Biochemist: The target is glutamate-ammonia-ligase adenylyltransferase from Pseudomonadota, possibly just one domain, and the binder is a nanobody.

Target: MIAHPEWLTELESQPPQADEWQHYAAWLQEALCNVSDEAGLMRELRLFRRRIMVRIAWAQTLALVTEESILQQLSYLAETLIVAARDWLYDACCREWERRAMRRAKRNRC

Starting nanobody: QVQLQESGGGLVQPGGSLRLSCAASGDLSGYVGMGWYRQSPGKQRELVATITRRDTLYHVYSVKGRFTISRENAKNAWYLQMNSLKPEDTGVYYCHAPSKTFRISWGQGTQVTVSS

In silico complex, binder last:
């Protein structure tokens, strides 16, 4: 069952394009902008992957793009998700380290 | 939905420079980035450069180091500075803005011709 019926409306009004993978990072960055913890990060990464996978499957089923393009889109999606997770976790680690350094300012430096 | 208008195209000699401008009218709050595509004669359109709302930059490899994208939030505008232009940079340049819902708004295009 489709838990996101609005995705069908998106597919009909904005059919998948062969070059849309170039926007994956911008779309994912916006989806992650208000995420505050790892559980939220994992949920949004899985949701984004599913949303794009539905678009890829639609394009493949309707032969809107070549099979080579499908493989390329899958590769870019995987890379986009990995990079976003790395960057988010790195930034979260830096923020926590800065918070700890402020609490320890009277003892040592980071 | 936003309306996008390009300006700054024209004829330029190889090695020259042009600055393209895109002005947006309307609300950009539903958009995740802005950028530039080009379409050369006989080729598919290609992304040239994009900048996200969080100032992350993406450039296609063939223009890296020669083209620079920037934006001016106060004017709802973004720019493409094109240096060291080559004849293969000839084409129609479109500004664009991708939305959160996969809709992409496009300008009408501006012609850039690099010829001696």
């Amino acid at each position: 069952m489709i838990a996101h019926p609005e995705w069908l409306t998106e597919l009909e009004s904005q059919p998948p394009q062969a070059d849309e993978w170039q926007h994956y990072a911008a779309w994912l960055q916006e989806a992650l902008c208000n995420v505050s913890d790892e559980a939220g990060l994992m949920r949004e990464l899985r949701l984004f992957r599913r949303r794009i996978m539905v678009r890829i499957a639609w394009a493949q089923t309707l032969a809107l793009v070549t099979e080579e393009s499908i493989l390329q889109q899958l590769s870019y999606l995987a890379e986009t998700l990995i990079v976003a997770a790395r960057d988010w976790l790195y930034d979260a680690c830096c923020r926590e380290w800065e918070r700890r350094a402020m609490r320890r300012a009277k003892r040592n430096r980071c | 939905q936003v309306q996008l208008q390009e300006s700054g195209g024209g004829l330029v000699q190889p090695g020259g420079s042009l600055r393209l401008s895109c002005a947006a009218s309307g609300d950009l709050s539903g958009y995740v980035g802005m950028g530039w595509y080009r379409q050369s004669p006989g080729k598919q359109r290609e992304l040239v450069a994009t900048i996200t709302r969080r100032d992350t930059l993406y450039h296609v490899y063939s223009v890296k180091g020669r083209f620079t994208i920037s934006r001016e939030n106060a004017k709802n505008a973004w720019y493409l500075q094109m240096n060291s232009l080559k004849p293969e940079d000839t084409g129609v340049y479109y500004c664009h803005a991708p939305s959160k819902t996969f809709r992409i708004s496009w300008g009408q295009g501006t012609q850039v011709t690099v010829s001696s």

Where do they meet?

Structural biologist: On a mostly helical patch around target H23, W27, Q29 and E30. The nanobody's CDR2 lies by target Q29, its CDR3 reaches across W27 toward R51, and its framework meets D19, Q22 and H23. Numbering is sequential along each chain, not by an antibody scheme. All structures and binding effects here are computed and would need testing at the bench.

Biochemist: Each nanobody mutant is compared with its parent, the best design so far. What about T52S/F102Y?

Structural biologist: T52, in CDR2, touches target A26 and hydrogen-bonds to Q29. F102, in CDR3, sits among target E10, Q14, W27, R51, I52 and R55. The mutant scores below the parent, with no reliable pose. Either the lost methyl or the added hydroxyl could be responsible.

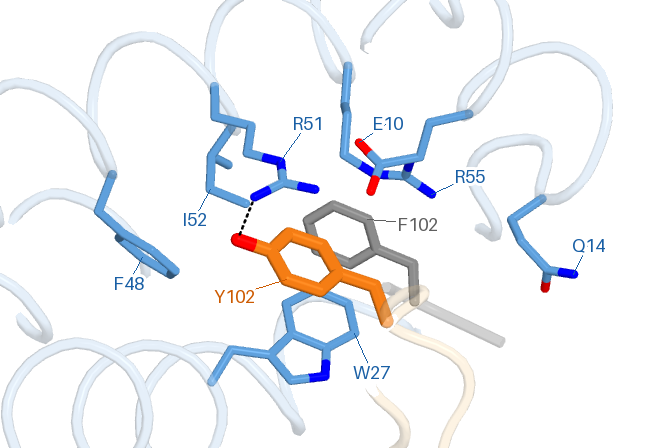
F102Y near target W27, R51 and I52, with the old side chain gray, the new one orange and target residues blue. Dashes in these pictures mark polar contacts in a single prediction; the text follows the consensus of the predictions, so the two can differ.

Biochemist: And R54H/R103K?

Structural biologist: R54, in CDR2, contacts target Q29 and C33 and forms a salt bridge with E30. R103, in CDR3, rests on target Q14. The pair is predicted to be beneficial and becomes the parent. H54 gives up the salt bridge but keeps the other contacts, and K103 still meets Q14. That doesn't explain the gain, and neither mutation can take sole credit.

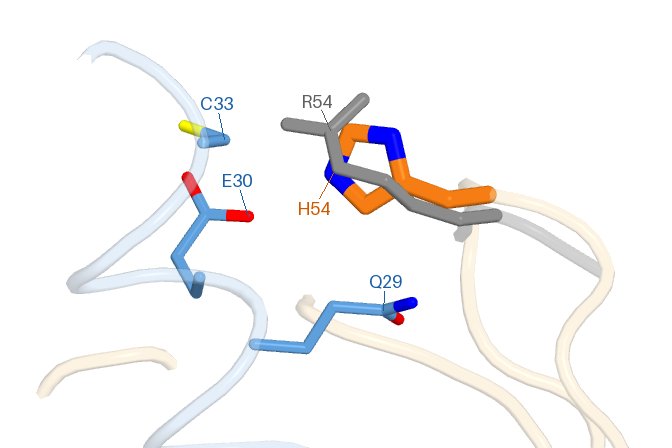
R54H beside target Q29, E30 and C33.

Biochemist: What does T52N do?

Structural biologist: In this parent, T52 lies against target A26 and Q29, keeping its hydrogen bond. Asparagine comes out far behind in the prediction, with no dependable placement. Its amide can hydrogen-bond, but probably with the wrong reach.

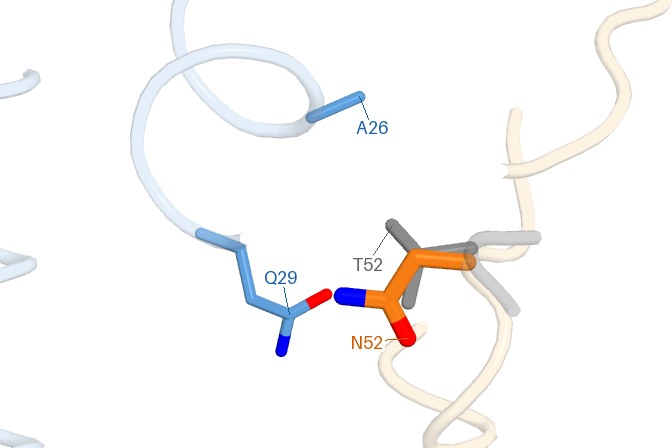
T52N laid onto the parent's pose, near target A26 and Q29.

Biochemist: How about H54Y?

Structural biologist: H54 leans on target Q29 and C33. Tyrosine is expected to hurt, and the pose becomes uncertain. A larger rigid ring may fit less easily than histidine or flexible arginine.

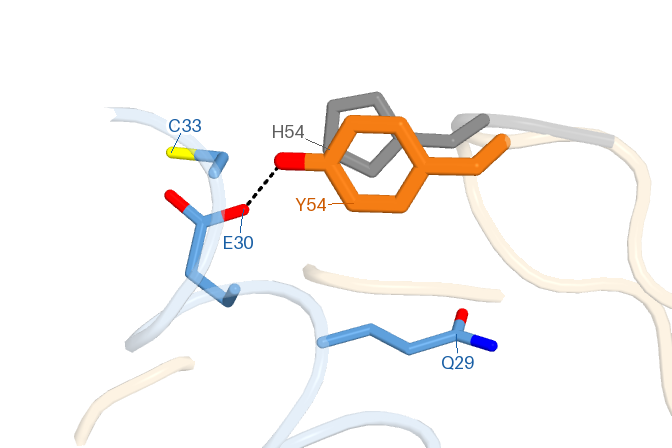
H54Y with target Q29, E30 and C33.

Biochemist: And next door, R53Y?

Structural biologist: The parent's R53 forms a salt bridge with target E30. This mutant is a much poorer predicted binder, lacking a trustworthy pose. Losing the positive charge opposite that carboxylate is the likely cost.

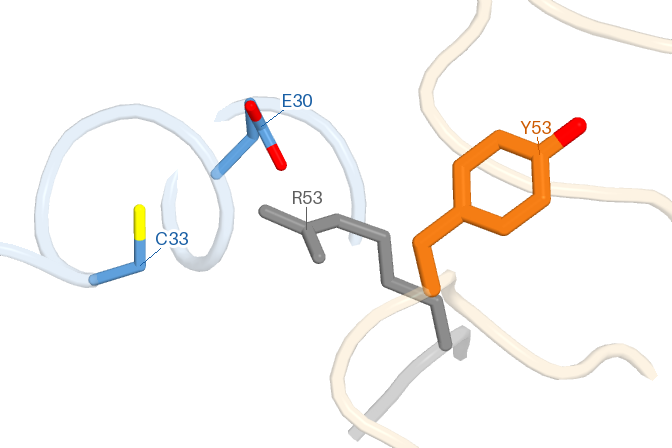
R53Y near target E30 and C33.

Biochemist: What happens with T56N?

Structural biologist: T56, also in CDR2, hydrogen-bonds to target Q29. The mutation is predicted to be deleterious and leaves the docking unresolved. Perhaps the amide cannot reproduce the short hydroxyl's geometry.

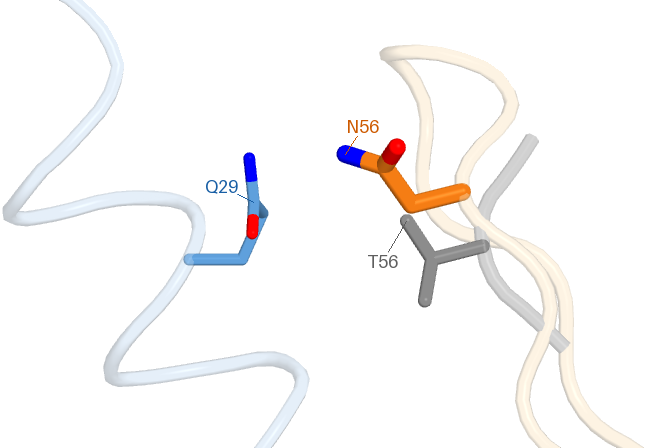
T56N beside target Q29.

Biochemist: What about T52S/R53E?

Structural biologist: T52 holds target A26 and Q29, while R53 pairs with E30. The mutant scores far below the parent, and no clear pose emerges. Glutamate could repel E30, though the serine may contribute too.

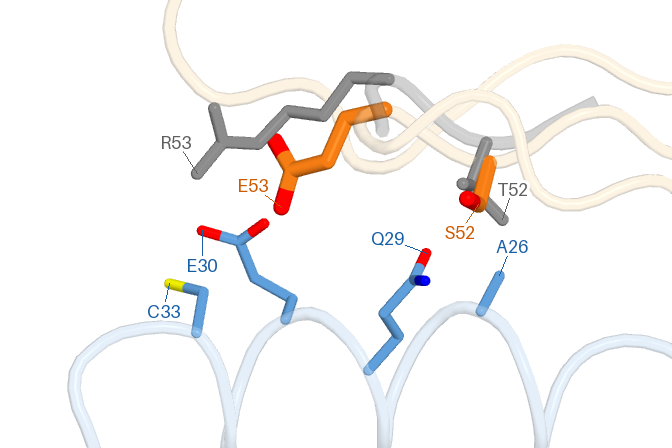
T52S/R53E laid onto the parent's pose, near target A26, Q29 and E30.

Biochemist: And R53H?

Structural biologist: It replaces the same arginine paired with target E30. Histidine comes out behind in the prediction, with an uncertain binding mode. Being shorter and mostly uncharged, it probably cannot sustain the salt bridge.

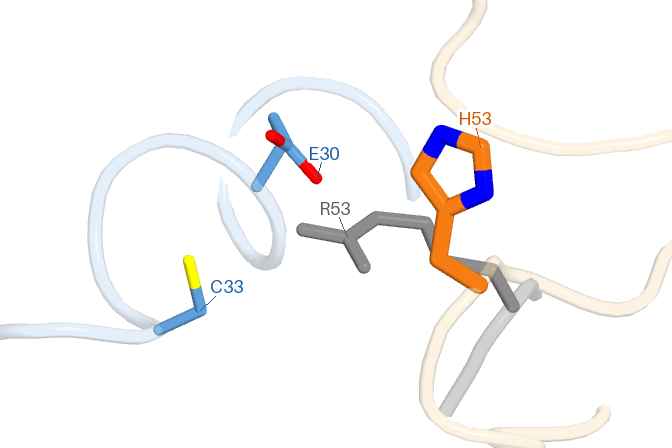
R53H near target E30 and C33.

Biochemist: In CDR3, how does T101Y/I104V fare?

Structural biologist: T101 only grazes target Q14, and I104 rests on target H23. Together the mutations are expected to hurt badly, and the model cannot place the nanobody reliably. Added bulk at 101 or reduced packing at 104 might be responsible.

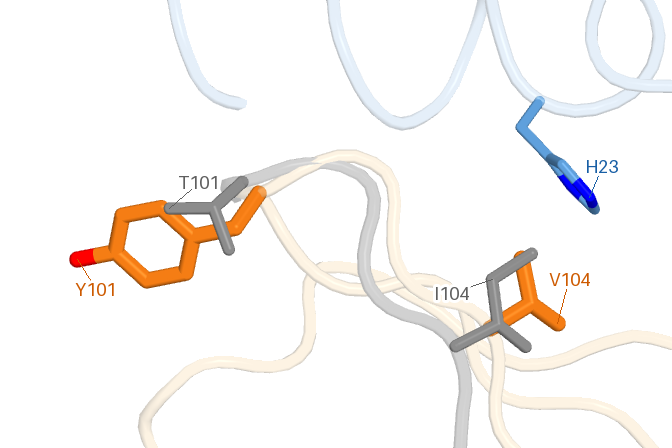
T101Y/I104V, with target H23.

Biochemist: And I104L by itself?

Structural biologist: Here the isoleucine against target H23 changes shape but not size. The mutant is a poorer predicted binder, without a settled pose. That suggests being hydrophobic isn't enough at this position.

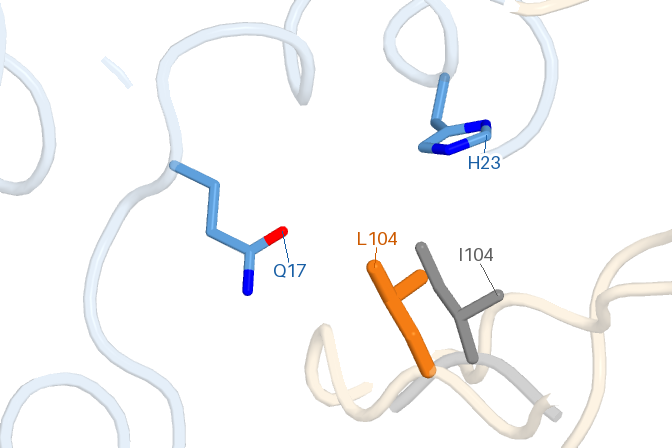
I104L near target Q17 and H23.

Biochemist: What about T52F?

Structural biologist: That replaces the threonine tucked against target A26 and Q29. It is predicted to be strongly deleterious, with no convincing complex. Phenylalanine cannot keep the side-chain hydrogen bond and probably crowds the helix.

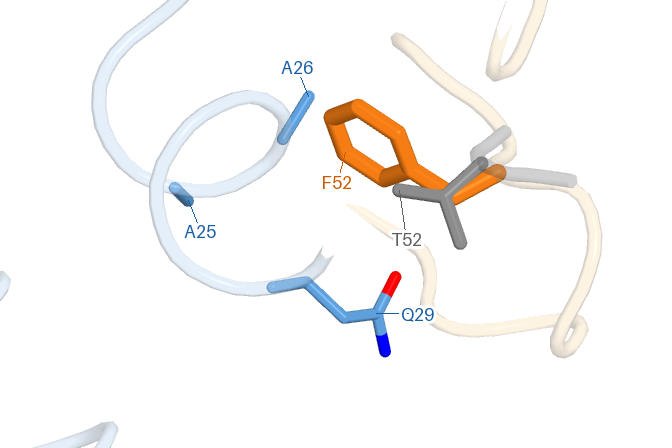
T52F laid onto the parent's pose, near target A25, A26 and Q29.

Biochemist: And F102W?

Structural biologist: F102 fits between target W27, I52 and their polar neighbors. Tryptophan scores far below it, and the pose is unreliable. The space may be too tight for a double ring.

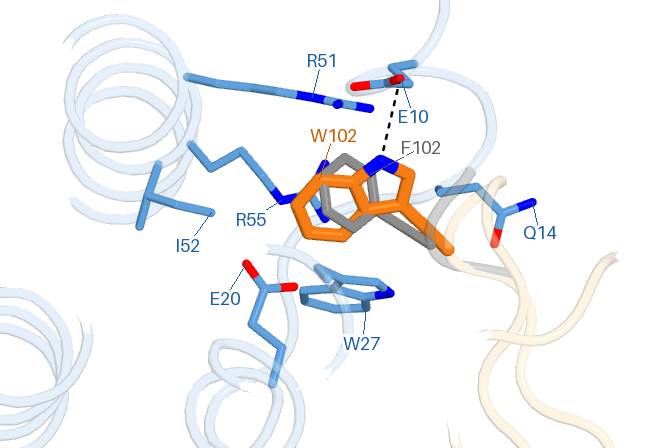
F102W among target W27, R51, I52 and R55.

Biochemist: What does T52S do alone?

Structural biologist: It removes just a methyl from the residue meeting target A26 and Q29. The mutant comes out far behind in the prediction, with no firm placement. Since the hydroxyl remains, I infer that the methyl supplies packing or orients the hydrogen bond.

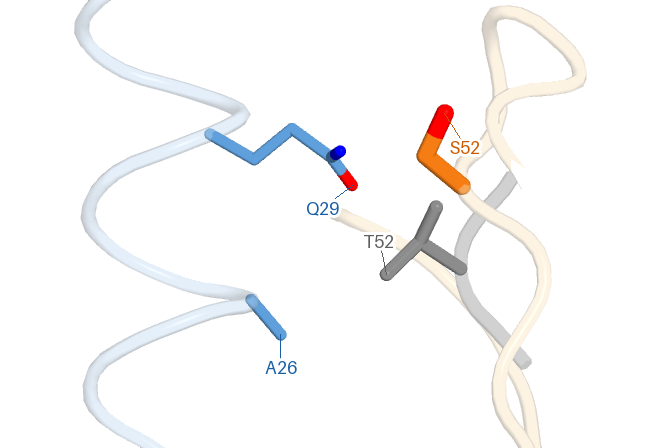
T52S beside target A26 and Q29.

Biochemist: How about P98L?

Structural biologist: P98, in CDR3, contacts target H23. Leucine is expected to help, and this mutant becomes the parent. L98 still meets H23, while nanobody L47 gains contact with target H23 and nanobody Y58 with target A26. Nanobody V32 leaves target A26, K100 stops touching target E30, and L47 loses a backbone hydrogen bond to target Q22. Removing proline's constraint may let the interface settle differently, though these trades don't establish the cause.

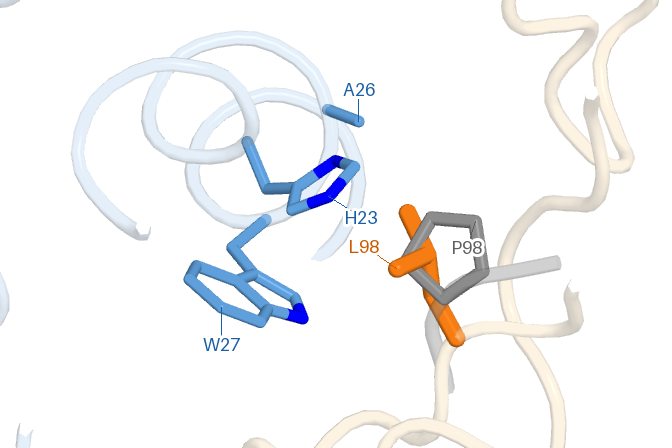
P98L near target H23, A26 and W27.

Biochemist: And I104T on that parent?

Structural biologist: I104 now only brushes target Q14 and H23. Threonine is a much poorer predicted binder, with no dependable pose. Such light contacts don't explain that; isoleucine may instead support the loop's shape.

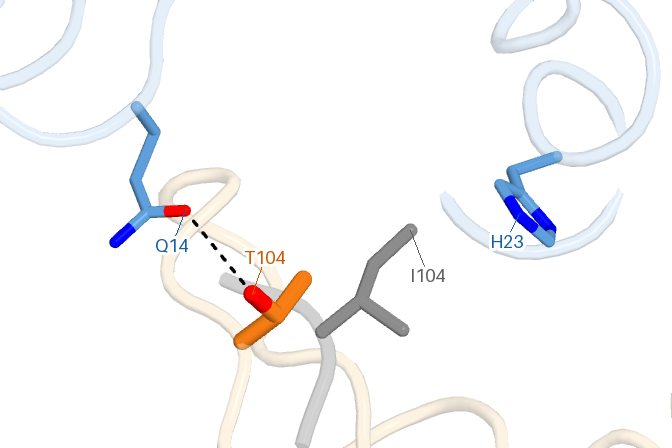
I104T near target Q14 and H23.

Biochemist: What about F102Q?

Structural biologist: F102 here contacts target E10, W27, R51, I52 and R55. Glutamine is predicted to be strongly deleterious, leaving the complex ill-defined. A flexible polar chain probably cannot replace the ring's packing on W27 and I52.

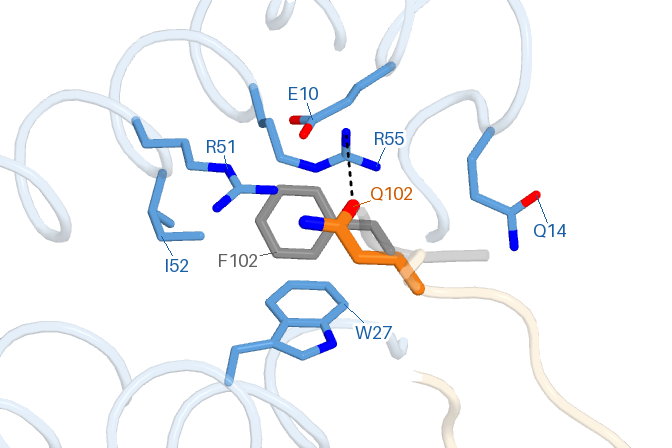
F102Q among target W27, R51, I52 and R55.

Biochemist: And K100W?

Structural biologist: K100, in CDR3, makes a backbone hydrogen bond to target R51. The mutant scores above the parent and is carried forward. W100 keeps that bond and spreads over target W27, E30, A31 and R51, while nanobody L98 also reaches W27. The broad ring probably covers surface that lysine leaves exposed.

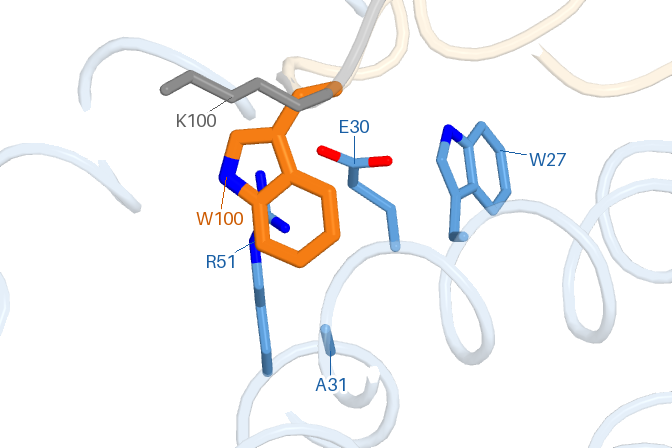
W100 from the K100W mutation, against target W27, E30, A31 and R51.

Biochemist: Which design is best overall?

Structural biologist: R54H/P98L/K100W/R103K, which scores far above the starting nanobody and has a confidently predicted interface.

Final nanobody: QVQLQESGGGLVQPGGSLRLSCAASGDLSGYVGMGWYRQSPGKQRELVATITRHDTLYHVYSVKGRFTISRENAKNAWYLQMNSLKPEDTGVYYCHALSWTFKISWGQGTQVTVSS

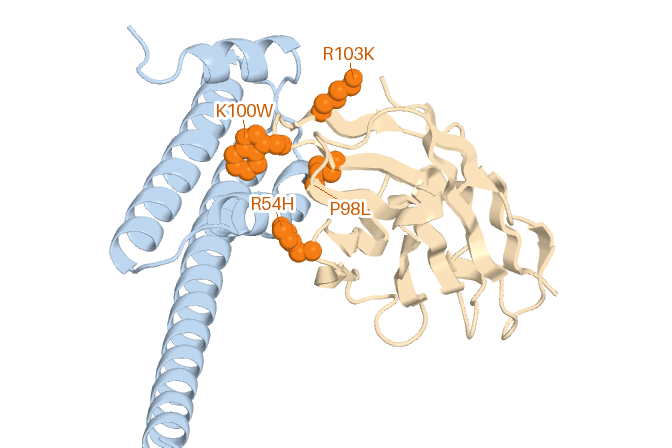
The final complex, with the target pale blue, the nanobody pale orange and the mutated side chains as orange spheres.

Biochemist: So what does this target want from a binder?

Structural biologist: The predictions favor hydrophobic CDR3 side chains around target W27: leucine at 98, tryptophan at 100 and phenylalanine at 102. In CDR2 they favor threonines at 52 and 56 hydrogen-bonding to target Q29, and arginine at 53 opposite target E30. Histidine at 54, which also hydrogen-bonds to E30 in the final model, is favored together with lysine at 103. Framework Y37 and R45, never varied, meet target H23 and D19, respectively.

The predictions argue against shrinking or enlarging nanobody T52, removing R53's charge, putting tyrosine at 54 or asparagine at 56, and swapping F102 for something bulkier or polar. They also favor keeping isoleucine at 104, despite how little it touches the target.